# Recognition of a DUF86 protein by a nanobody

The target is a DUF86 domain-containing protein from Bacillota. Its site is a largely helical surface with adjoining loops, mixing hydrophobic side chains with asparagines and charged residues. The binder is a nanobody, whose variable loops (CDR1, CDR2 and CDR3) extend from a conserved framework. All structures and effects described here come from computation, and none has been measured experimentally.

Target sequence: MVKAEVLRKRLEQMNASLNKIKRYKDISLDEFISDDIIQDVVEYNLFIAINMMADIATHIVIDEQLGSVNSMGDAFEILCQKGYISKEEVSLYKNMIGFRNILSHEYVKINKELVYSVAKNNIVDFQKFILFVHENFM

Starting nanobody: QVQLVESGGGLVQPGGSLRLSCAASGFTFSDDVMTWVRQAPGKGPEWIAVIFLDGLTFRTDSTKGRFTISRDNAKNTLYLQMTSLKPEDTALYYCAKIPTGDSRDLYRGPGTQVTVSS

Here is the predicted structure of the unmutated complex.
């Protein structure tokens, strides 16, 4: 049984990063592309939010003894196999891991339009994950 | 072992079209984000397009409306449909995989040459 305190700390970090991104919810694409400081804030906080989400999922799978986690994506597959999340949600979370790995890769610069799209359109998906954790494991 | 092999490049006139293919093996193709990157002589690599597991795509501004990325998971093949080609599109084009797991390694193929010249 996963301890709520362990999850609470990670959820707080995730929420804090999401709140920093949401400060720019009304920014236009042109404004975002022209301002590398805003880009840095958004990219870093997306990276943190995705890392916290994956870490929370891993903790749940291990502490609830649902299966073995060998990679960041395994936790979401196991949660799906156990009926906690849908196949569509697994694809979404694995896409976010892929996006996070694009963010960290020094040879292939991330497309700023992609970063903007994630910041504008996918914050709700992180919030749904936070709610899912609260409802099922807290 | 991860293998990515590009094909379909060649010499084409301005305004022409090419379809590049990237045959993938040695990994579960459907589990990874796939991308096309090009490198013109004397320049650094430039990503062109990315396709995600759910089929969502993004393209760089310079090729938007002219290049389309797609994938066929049953054939383990990534595609780049190129239209309205310009001399500035001349480059080595290669595909790369971006893992959705713990590995952060970008794996790429050797590339296929596209030359746009009259």
């Amino acid at each position: 049984m996963v301890k709520a305190e362990v999850l609470r700390k990670r959820l707080e970090q995730m929420n804090a990063s999401l709140n920093k991104i949401k400060r720019y919810k009304d920014i236009s694409l042109d404004e975002f592309i022209s301002d590398d400081i805003i880009q840095d804030v958004v990219e870093y906080n997306l990276f943190i939010a995705i890392n916290m989400m994956a870490d929370i999922a891993t903790h749940i799978v291990i502490d609830e003894q649902l299966g073995s986690v060998n990679s960041m994506g395994d936790a979401f597959e196991i949660l799906c196999q156990k009926g906690y999340i849908s196949k569509e949600e697994v694809s979404l979370y694995k896409n976010m891991i892929g996006f996070r790995n694009i963010l960290s890769h020094e040879y292939v610069k991330i497309n700023k339009e992609l970063v903007y799209s994630v910041a504008k359109n996918n914050i709700v998906d992180f919030q749904k994950f936070i709610l899912f954790v609260h409802e099922n494991f807290m | 072992q991860v293998q990515l092999v590009e094909s379909g490049g060649g010499l084409v006139q301005p305004g022409g079209s090419l379809r590049l293919s990237c045959a993938a093996s040695g990994f579960t193709f459907s589990d990874d984000v796939m991308t096309w990157v090009r490198q013109a002589p004397g320049k650094g690599p430039e990503w062109i397009a990315v396709i995600f597991l759910d089929g969502l795509t993004f393209r760089t501004d310079s090729t938007k409306g002219r290049f389309t990325i797609s994938r066929d998971n049953a054939k383990n093949t990534l595609y780049l449909q190129m239209t309205s080609l310009k001399p500035e599109d001349t480059a080595l084009y290669y595909c790369a995989k971006i893992p959705t797991g713990d590995s952060r390694d970008l794996y790429r193929g050797p590339g296929t040459q596209v030359t746009v010249s009259s």

Numbering is sequential along each chain and follows no antibody scheme. Target residues are always labelled as such; the rest belong to the nanobody. Initially, CDR2 lies against target N95, F99 and L114, CDR3 runs past target N101 and H105, and framework W47 meets target V108. Each step modifies the parent sequence, the best design so far, and is compared with it.

## Step 1: D31→P, T100→Q and L106→N

With D31→P in CDR1 and T100→Q and L106→N in CDR3, predicted affinity decreases. In the parent sequence, D31 forms a salt bridge with target K94, T100 rests against the same lysine, and L106 touches target H105. The variant cannot be placed reliably on the target, so its contacts are unknown. Losing both a charge pair and a hydrophobic side chain is a plausible cause.

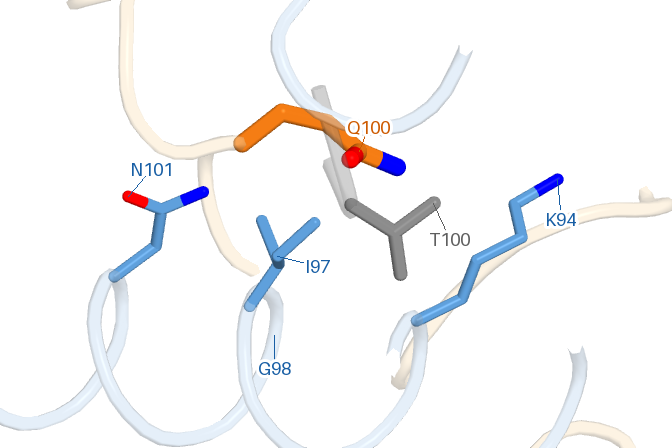
T100→Q overlaid on the parent pose, with the old side chain gray, the new one orange and target K94, I97, G98 and N101 blue. Throughout, dashed lines are the polar contacts of just the one model drawn; the text follows the consensus of the predictions, so the two can differ.

## Step 2: R59→N, T100→H and D102→L

Combining R59→N in CDR2 with T100→H and D102→L in CDR3 decreases predicted affinity. R59 only grazes target N111 and E113, whereas T100 contacts target K94, and D102 lies against target S71 while hydrogen bonding to the backbone of target M72. A leucine side chain cannot make that bond, but no dependable pose emerges to show which replacement matters.

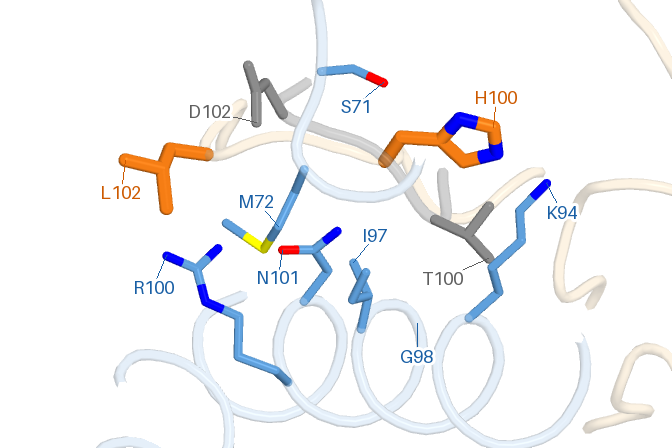
T100→H and D102→L overlaid on the parent pose, near target S71, M72 and K94.

## Step 3: F52→W

The replacement F52→W in CDR2 greatly increases predicted affinity. Tryptophan meets the same target residues as phenylalanine, N95, F99 and L114, so its larger ring probably fills the space among them more completely. The framework also adjusts: P45 reaches target V108, and W47 and D61 gain backbone hydrogen bonds to target N111 and E113, respectively. K64 loses its salt bridge with target E113. This variant becomes the parent sequence.

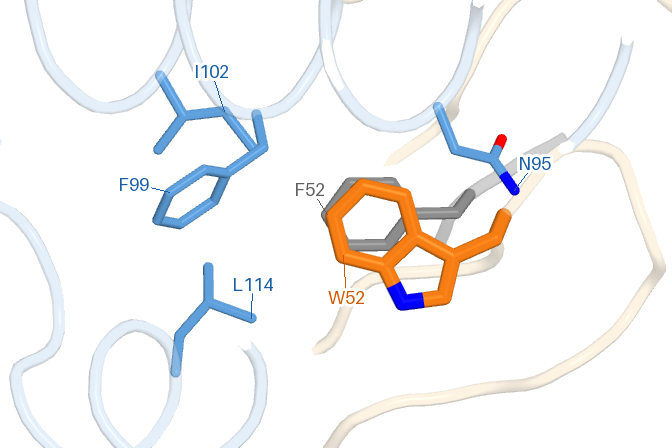
F52→W among target N95, F99, I102 and L114.

## Step 4: W52→F and L106→W

Predicted affinity decreases when W52→F in CDR2 accompanies L106→W in CDR3. Phenylalanine keeps target N95 but loses target F99 and L114, while W47 gives up its contact with target I110 and its bond to target N111. W106, like leucine, touches target H105. Given step 3, the smaller ring at position 52 is the likely cause.

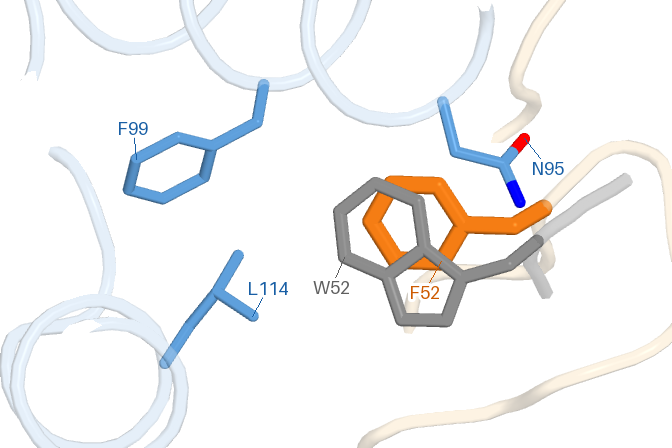
W52→F beside target N95, F99 and L114.

## Step 5: W52→N, F58→L and R104→Q

The CDR2 replacements W52→N and F58→L, together with R104→Q in CDR3, sharply decrease predicted affinity. No trustworthy pose results. Glutamine removes a positive charge that sat near target R100, which might be helpful alone. However, the variant also lacks both aromatic rings that flanked target L114, and this loss of hydrophobic surface probably dominates.

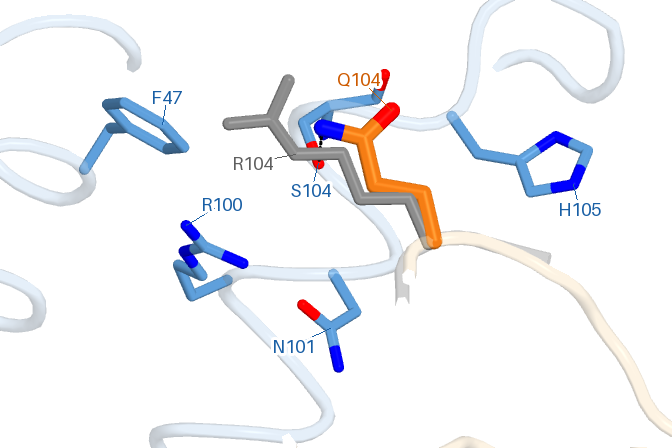
R104→Q with target R100, N101, S104 and H105.

## Step 6: V33→I, P99→D and L106→F

With V33→I in CDR1 and P99→D and L106→F in CDR3, predicted affinity increases. Valine scarcely reaches target N95, whereas the longer isoleucine settles against target N95 and G98. F106 retains target H105 and extends to target V108, and D99 preserves the backbone hydrogen bond to target N101. Fuller packing may explain the gain, although no replacement is tested alone. All three are carried forward.

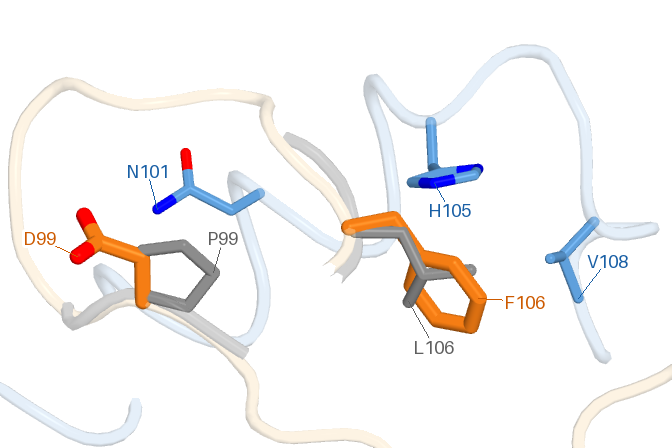
L106→F and P99→D with target N101, H105 and V108.

## Step 7: I98→F, D102→E and F106→R

Making I98→F, D102→E and F106→R in CDR3 decreases predicted affinity. F98 keeps target I102 and trades target G98 for N101 and H105. E102 touches target M72 but loses the hydrogen bond to its backbone and the contact with target S71, perhaps because glutamate is too long. R106 keeps only target H105. These losses appear to outweigh the additions, which include V50 meeting target L114.

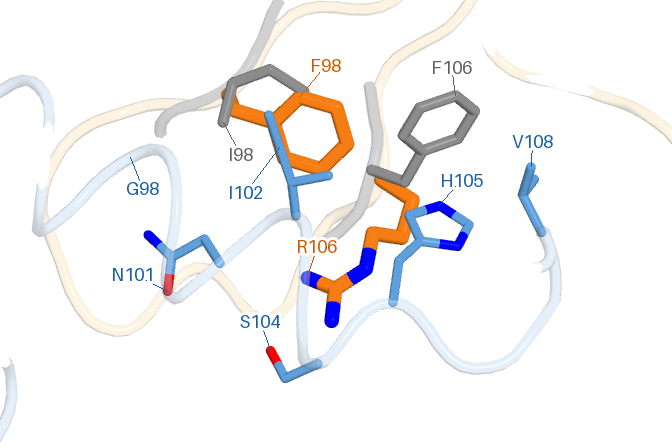
I98→F and F106→R near target N101, I102, H105 and V108.

## Step 8: F58→L, D99→N and G101→T

Predicted affinity decreases with F58→L in CDR2 plus D99→N and G101→T in CDR3. The F58 ring spans target N111, E113, L114 and S117, of which leucine retains only L114. Both CDR3 positions keep their backbone bonds to target N101, and T101 adds target S71. T60 picks up some of the vacated surface, but W47 loses its bond to target N111 and W52 loses target L114. The pattern suggests that the ring helps seat its neighbours.

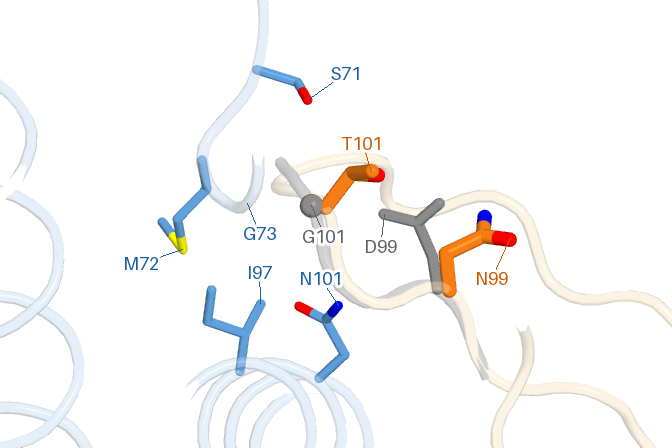
G101→T and D99→N near target S71, M72 and N101.

## Step 9: L53→R

On its own, L53→R in CDR2 decreases predicted affinity. Leucine lies against target S91, K94 and N95. Arginine keeps the backbone bond to target N95 and gains a salt bridge with target E77, but its packing is confined to target K94, a like charge. The new ion pair apparently cannot offset the repulsion and poorer fit.

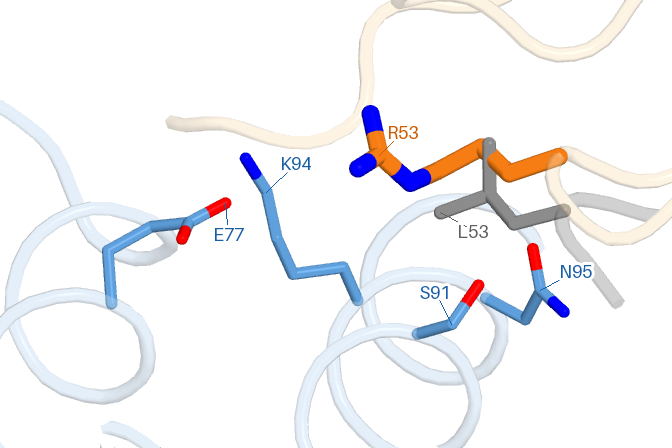
L53→R with target E77, S91, K94 and N95.

## Step 10: L56→R and D99→N

Pairing L56→R in CDR2 with D99→N in CDR3 increases predicted affinity. L56 has no consistent partner, whereas arginine reaches target D125 to form a salt bridge. N99 maintains the backbone bond to target N101; elsewhere, V50 meets target L114 and F106 meets target Y107. This arginine, unlike that of step 9, sacrifices no packing, which may explain the benefit, though N99 could contribute. Both replacements enter the parent sequence.

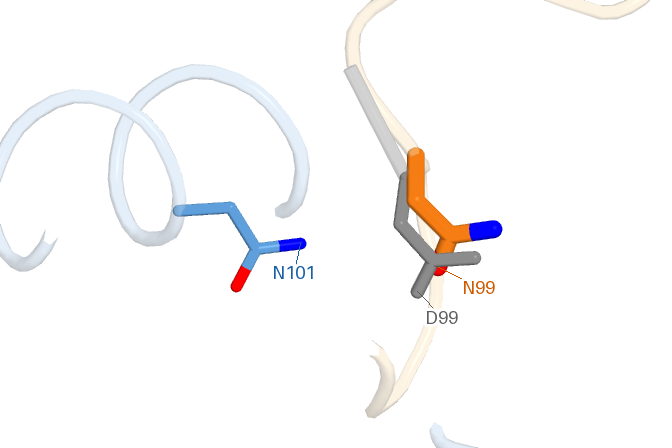
D99→N beside target N101.

## Step 11: W52→F, N99→D and R104→P

A large decrease in predicted affinity follows W52→F in CDR2 with N99→D and R104→P in CDR3. Position 52 loses target F99, the W47 bond to target N111 disappears again, and R56 parts from target D125. D99 keeps its backbone bond, while P104 touches target N101 in place of target S104. The smaller ring probably accounts for part of the decrease.

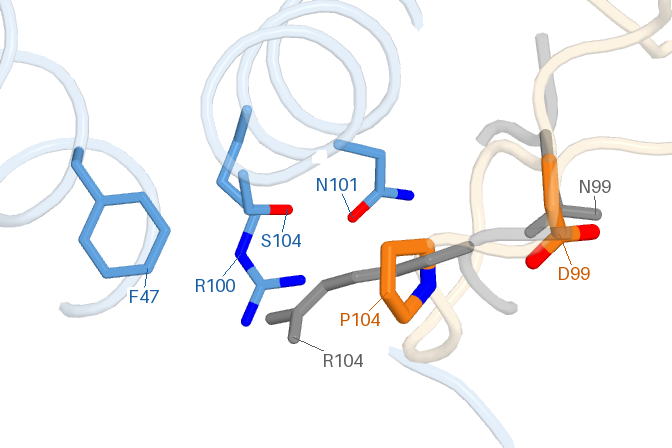
R104→P and N99→D near target R100, N101 and S104.

## Step 12: D54→Q, R56→Q and D102→R

Introducing D54→Q and R56→Q in CDR2 and D102→R in CDR3 decreases predicted affinity. Each removes a polar link to the target: respectively, the hydrogen bond to its N95, the salt bridge with its D125 and the bond to its M72 backbone. Q54 now leans on target S91 and L92, and the P45 backbone bonds to that of target K109, but these gains seem insufficient.

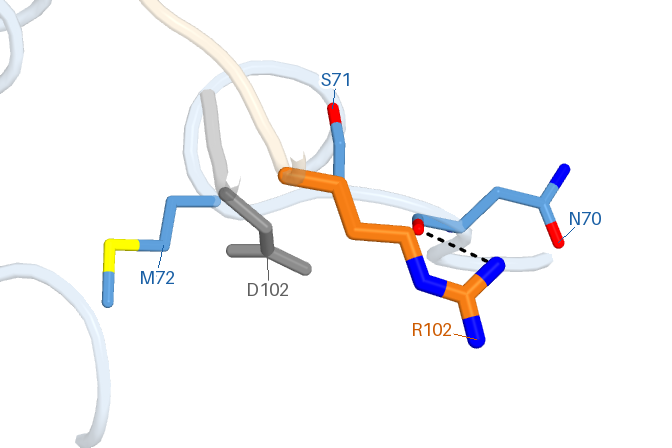
D102→R beside target N70, S71 and M72.

## Step 13: F58→H and N99→D

Predicted affinity decreases steeply with F58→H in CDR2 and N99→D in CDR3. Histidine retains target L114 and hydrogen bonds to target S117, but no longer covers target E113. D99 keeps its backbone bond. W47 loses its bond to target N111, and V50 and F106 lose target L114 and Y107, respectively. A smaller, more polar ring probably suits this patch poorly, although the added charge at position 99 may also matter.

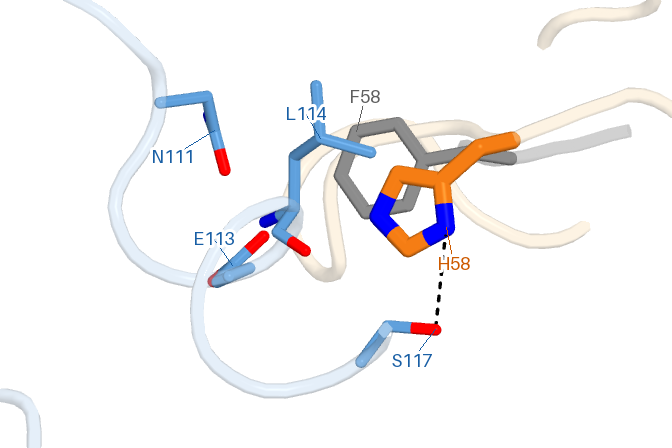
F58→H among target N111, E113, L114 and S117.

## Step 14: R56→T, G101→Y and D102→L

With R56→T in CDR2 and G101→Y and D102→L in CDR3, predicted affinity is essentially unchanged. The salt bridge with target D125 goes, as do the hydrogen bonds from D102 and D54. In exchange, Y101 touches target S71, L102 nestles against target M72, I97 and R100, and the R104 charge no longer sits close to target R100. Gains and losses appear to balance, and the parent sequence is retained.

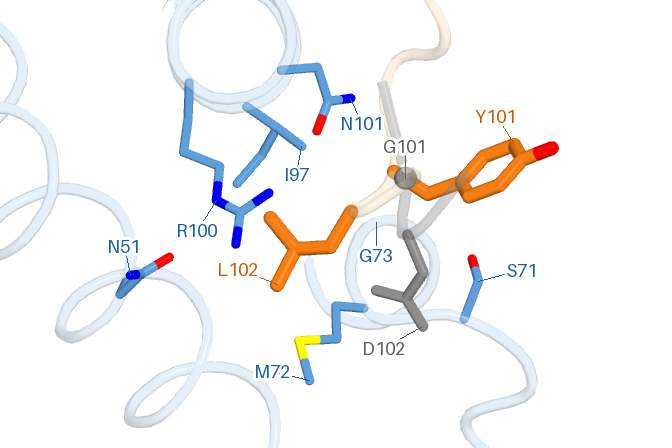
G101→Y and D102→L near target S71, M72, I97 and R100.

## Step 15: R56→L and R104→P

Together, R56→L in CDR2 and R104→P in CDR3 decrease predicted affinity. Leucine cannot pair with target D125. Proline removes the like charge near target R100 and touches target N101, but gives up the hydrogen bond and packing with target S104. Any relief from repulsion seems too small to repay these losses.

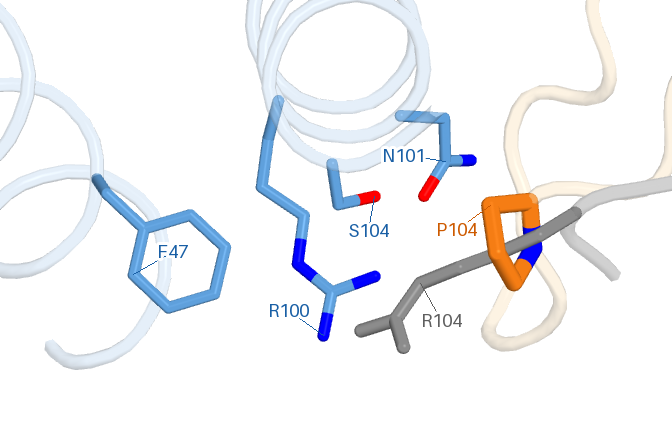
R104→P with target F47, R100, N101 and S104.

## Step 16: L53→S

The replacement L53→S in CDR2 greatly decreases predicted affinity. Serine keeps the backbone bond to target N95 and adds another hydrogen bond to it, yet loses leucine's packing against target S91, K94 and N95. Contacts of I33, V37 and F106 also lapse. Nonpolar bulk appears to be worth more here than an extra hydrogen bond, which must compete with water.

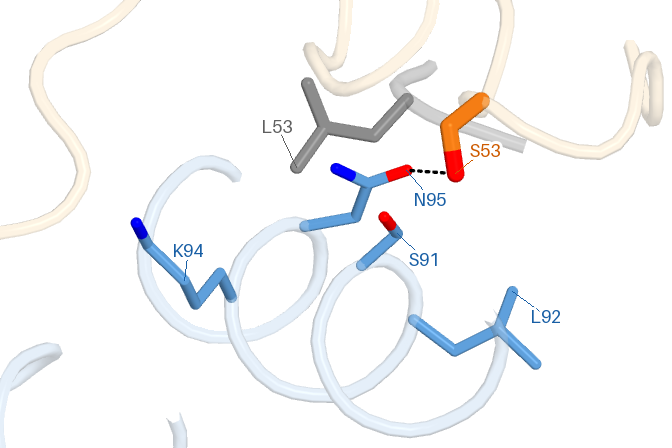
L53→S beside target S91, L92, K94 and N95.

## Step 17: W52→R, G101→E and D102→F

When W52→R in CDR2 joins G101→E and D102→F in CDR3, predicted affinity decreases sharply. The model finds no reliable arrangement of the complex. Arginine would bring a charge to hydrophobic target F99 and L114, and phenylalanine cannot reproduce the D102 hydrogen bond. The former is the likelier problem, since step 14 tolerates a nonpolar residue at position 102, but the effects are not separated.

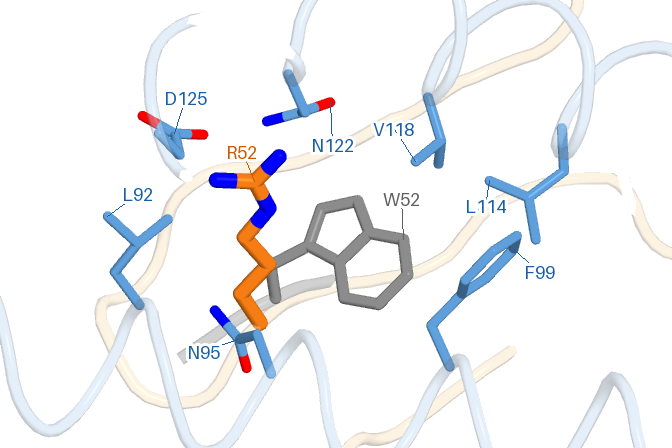
W52→R among target N95, F99, L114 and V118.

## Step 18: L53→I

Predicted affinity decreases with L53→I in CDR2. Isoleucine preserves the packing against target S91, K94 and N95 and the backbone bond, so its own contacts do not explain the result. Neighbouring D54 loses its hydrogen bond to target N95, suggesting that branching nearer the backbone disturbs the loop. Leucine stays.

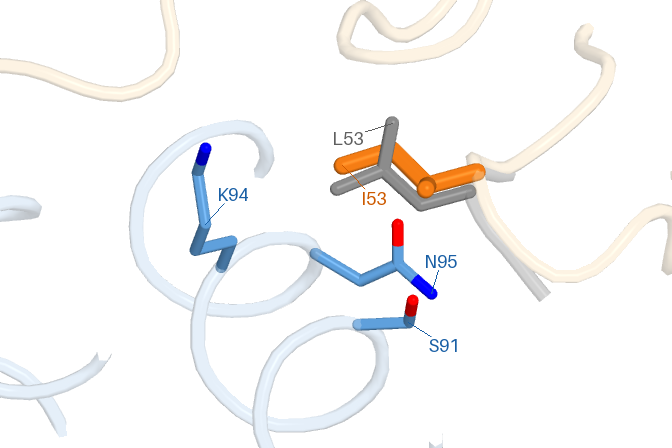
L53→I beside target S91, K94 and N95.

## The resulting nanobody

The best design is the parent sequence established in step 10. It carries V33→I, F52→W, L56→R, P99→N and L106→F, and its predicted affinity is far higher than that of the start, with a confidently modelled interface.

Final sequence: QVQLVESGGGLVQPGGSLRLSCAASGFTFSDDIMTWVRQAPGKGPEWIAVIWLDGRTFRTDSTKGRFTISRDNAKNTLYLQMTSLKPEDTALYYCAKINTGDSRDFYRGPGTQVTVSS

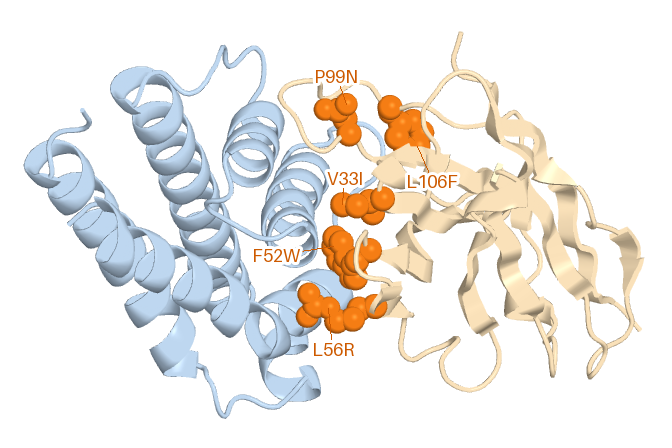
The final complex, with the target pale blue, the nanobody pale orange and side chains that differ from the start as orange spheres.

## What the target wants from a binder

The predictions favor a hydrophobic CDR2 fitted against target N95, F99 and L114. The firmest evidence, from single replacements, supports tryptophan over phenylalanine at position 52 and leucine over arginine, serine or isoleucine at position 53. Combined replacements also point to phenylalanine at position 58. Framework W47 extends this surface, and its backbone bond to target N111 is lost in several variants with lower predicted affinity.

Around this core, the favored design has isoleucine at position 33, phenylalanine at position 106 against target H105, Y107 and V108, and arginine at position 56 facing target D125, although none is tested alone. D54 hydrogen bonds to target N95, while N99 and G101 hold target N101 through backbone bonds. The periphery allows some exchange: the polar links of R56 and D102 can be traded for packing by Y101 and L102 with little predicted change.

The predictions argue against smaller or more polar residues at positions 52, 53 and 58, and against giving up their close packing to gain a hydrogen bond or salt bridge.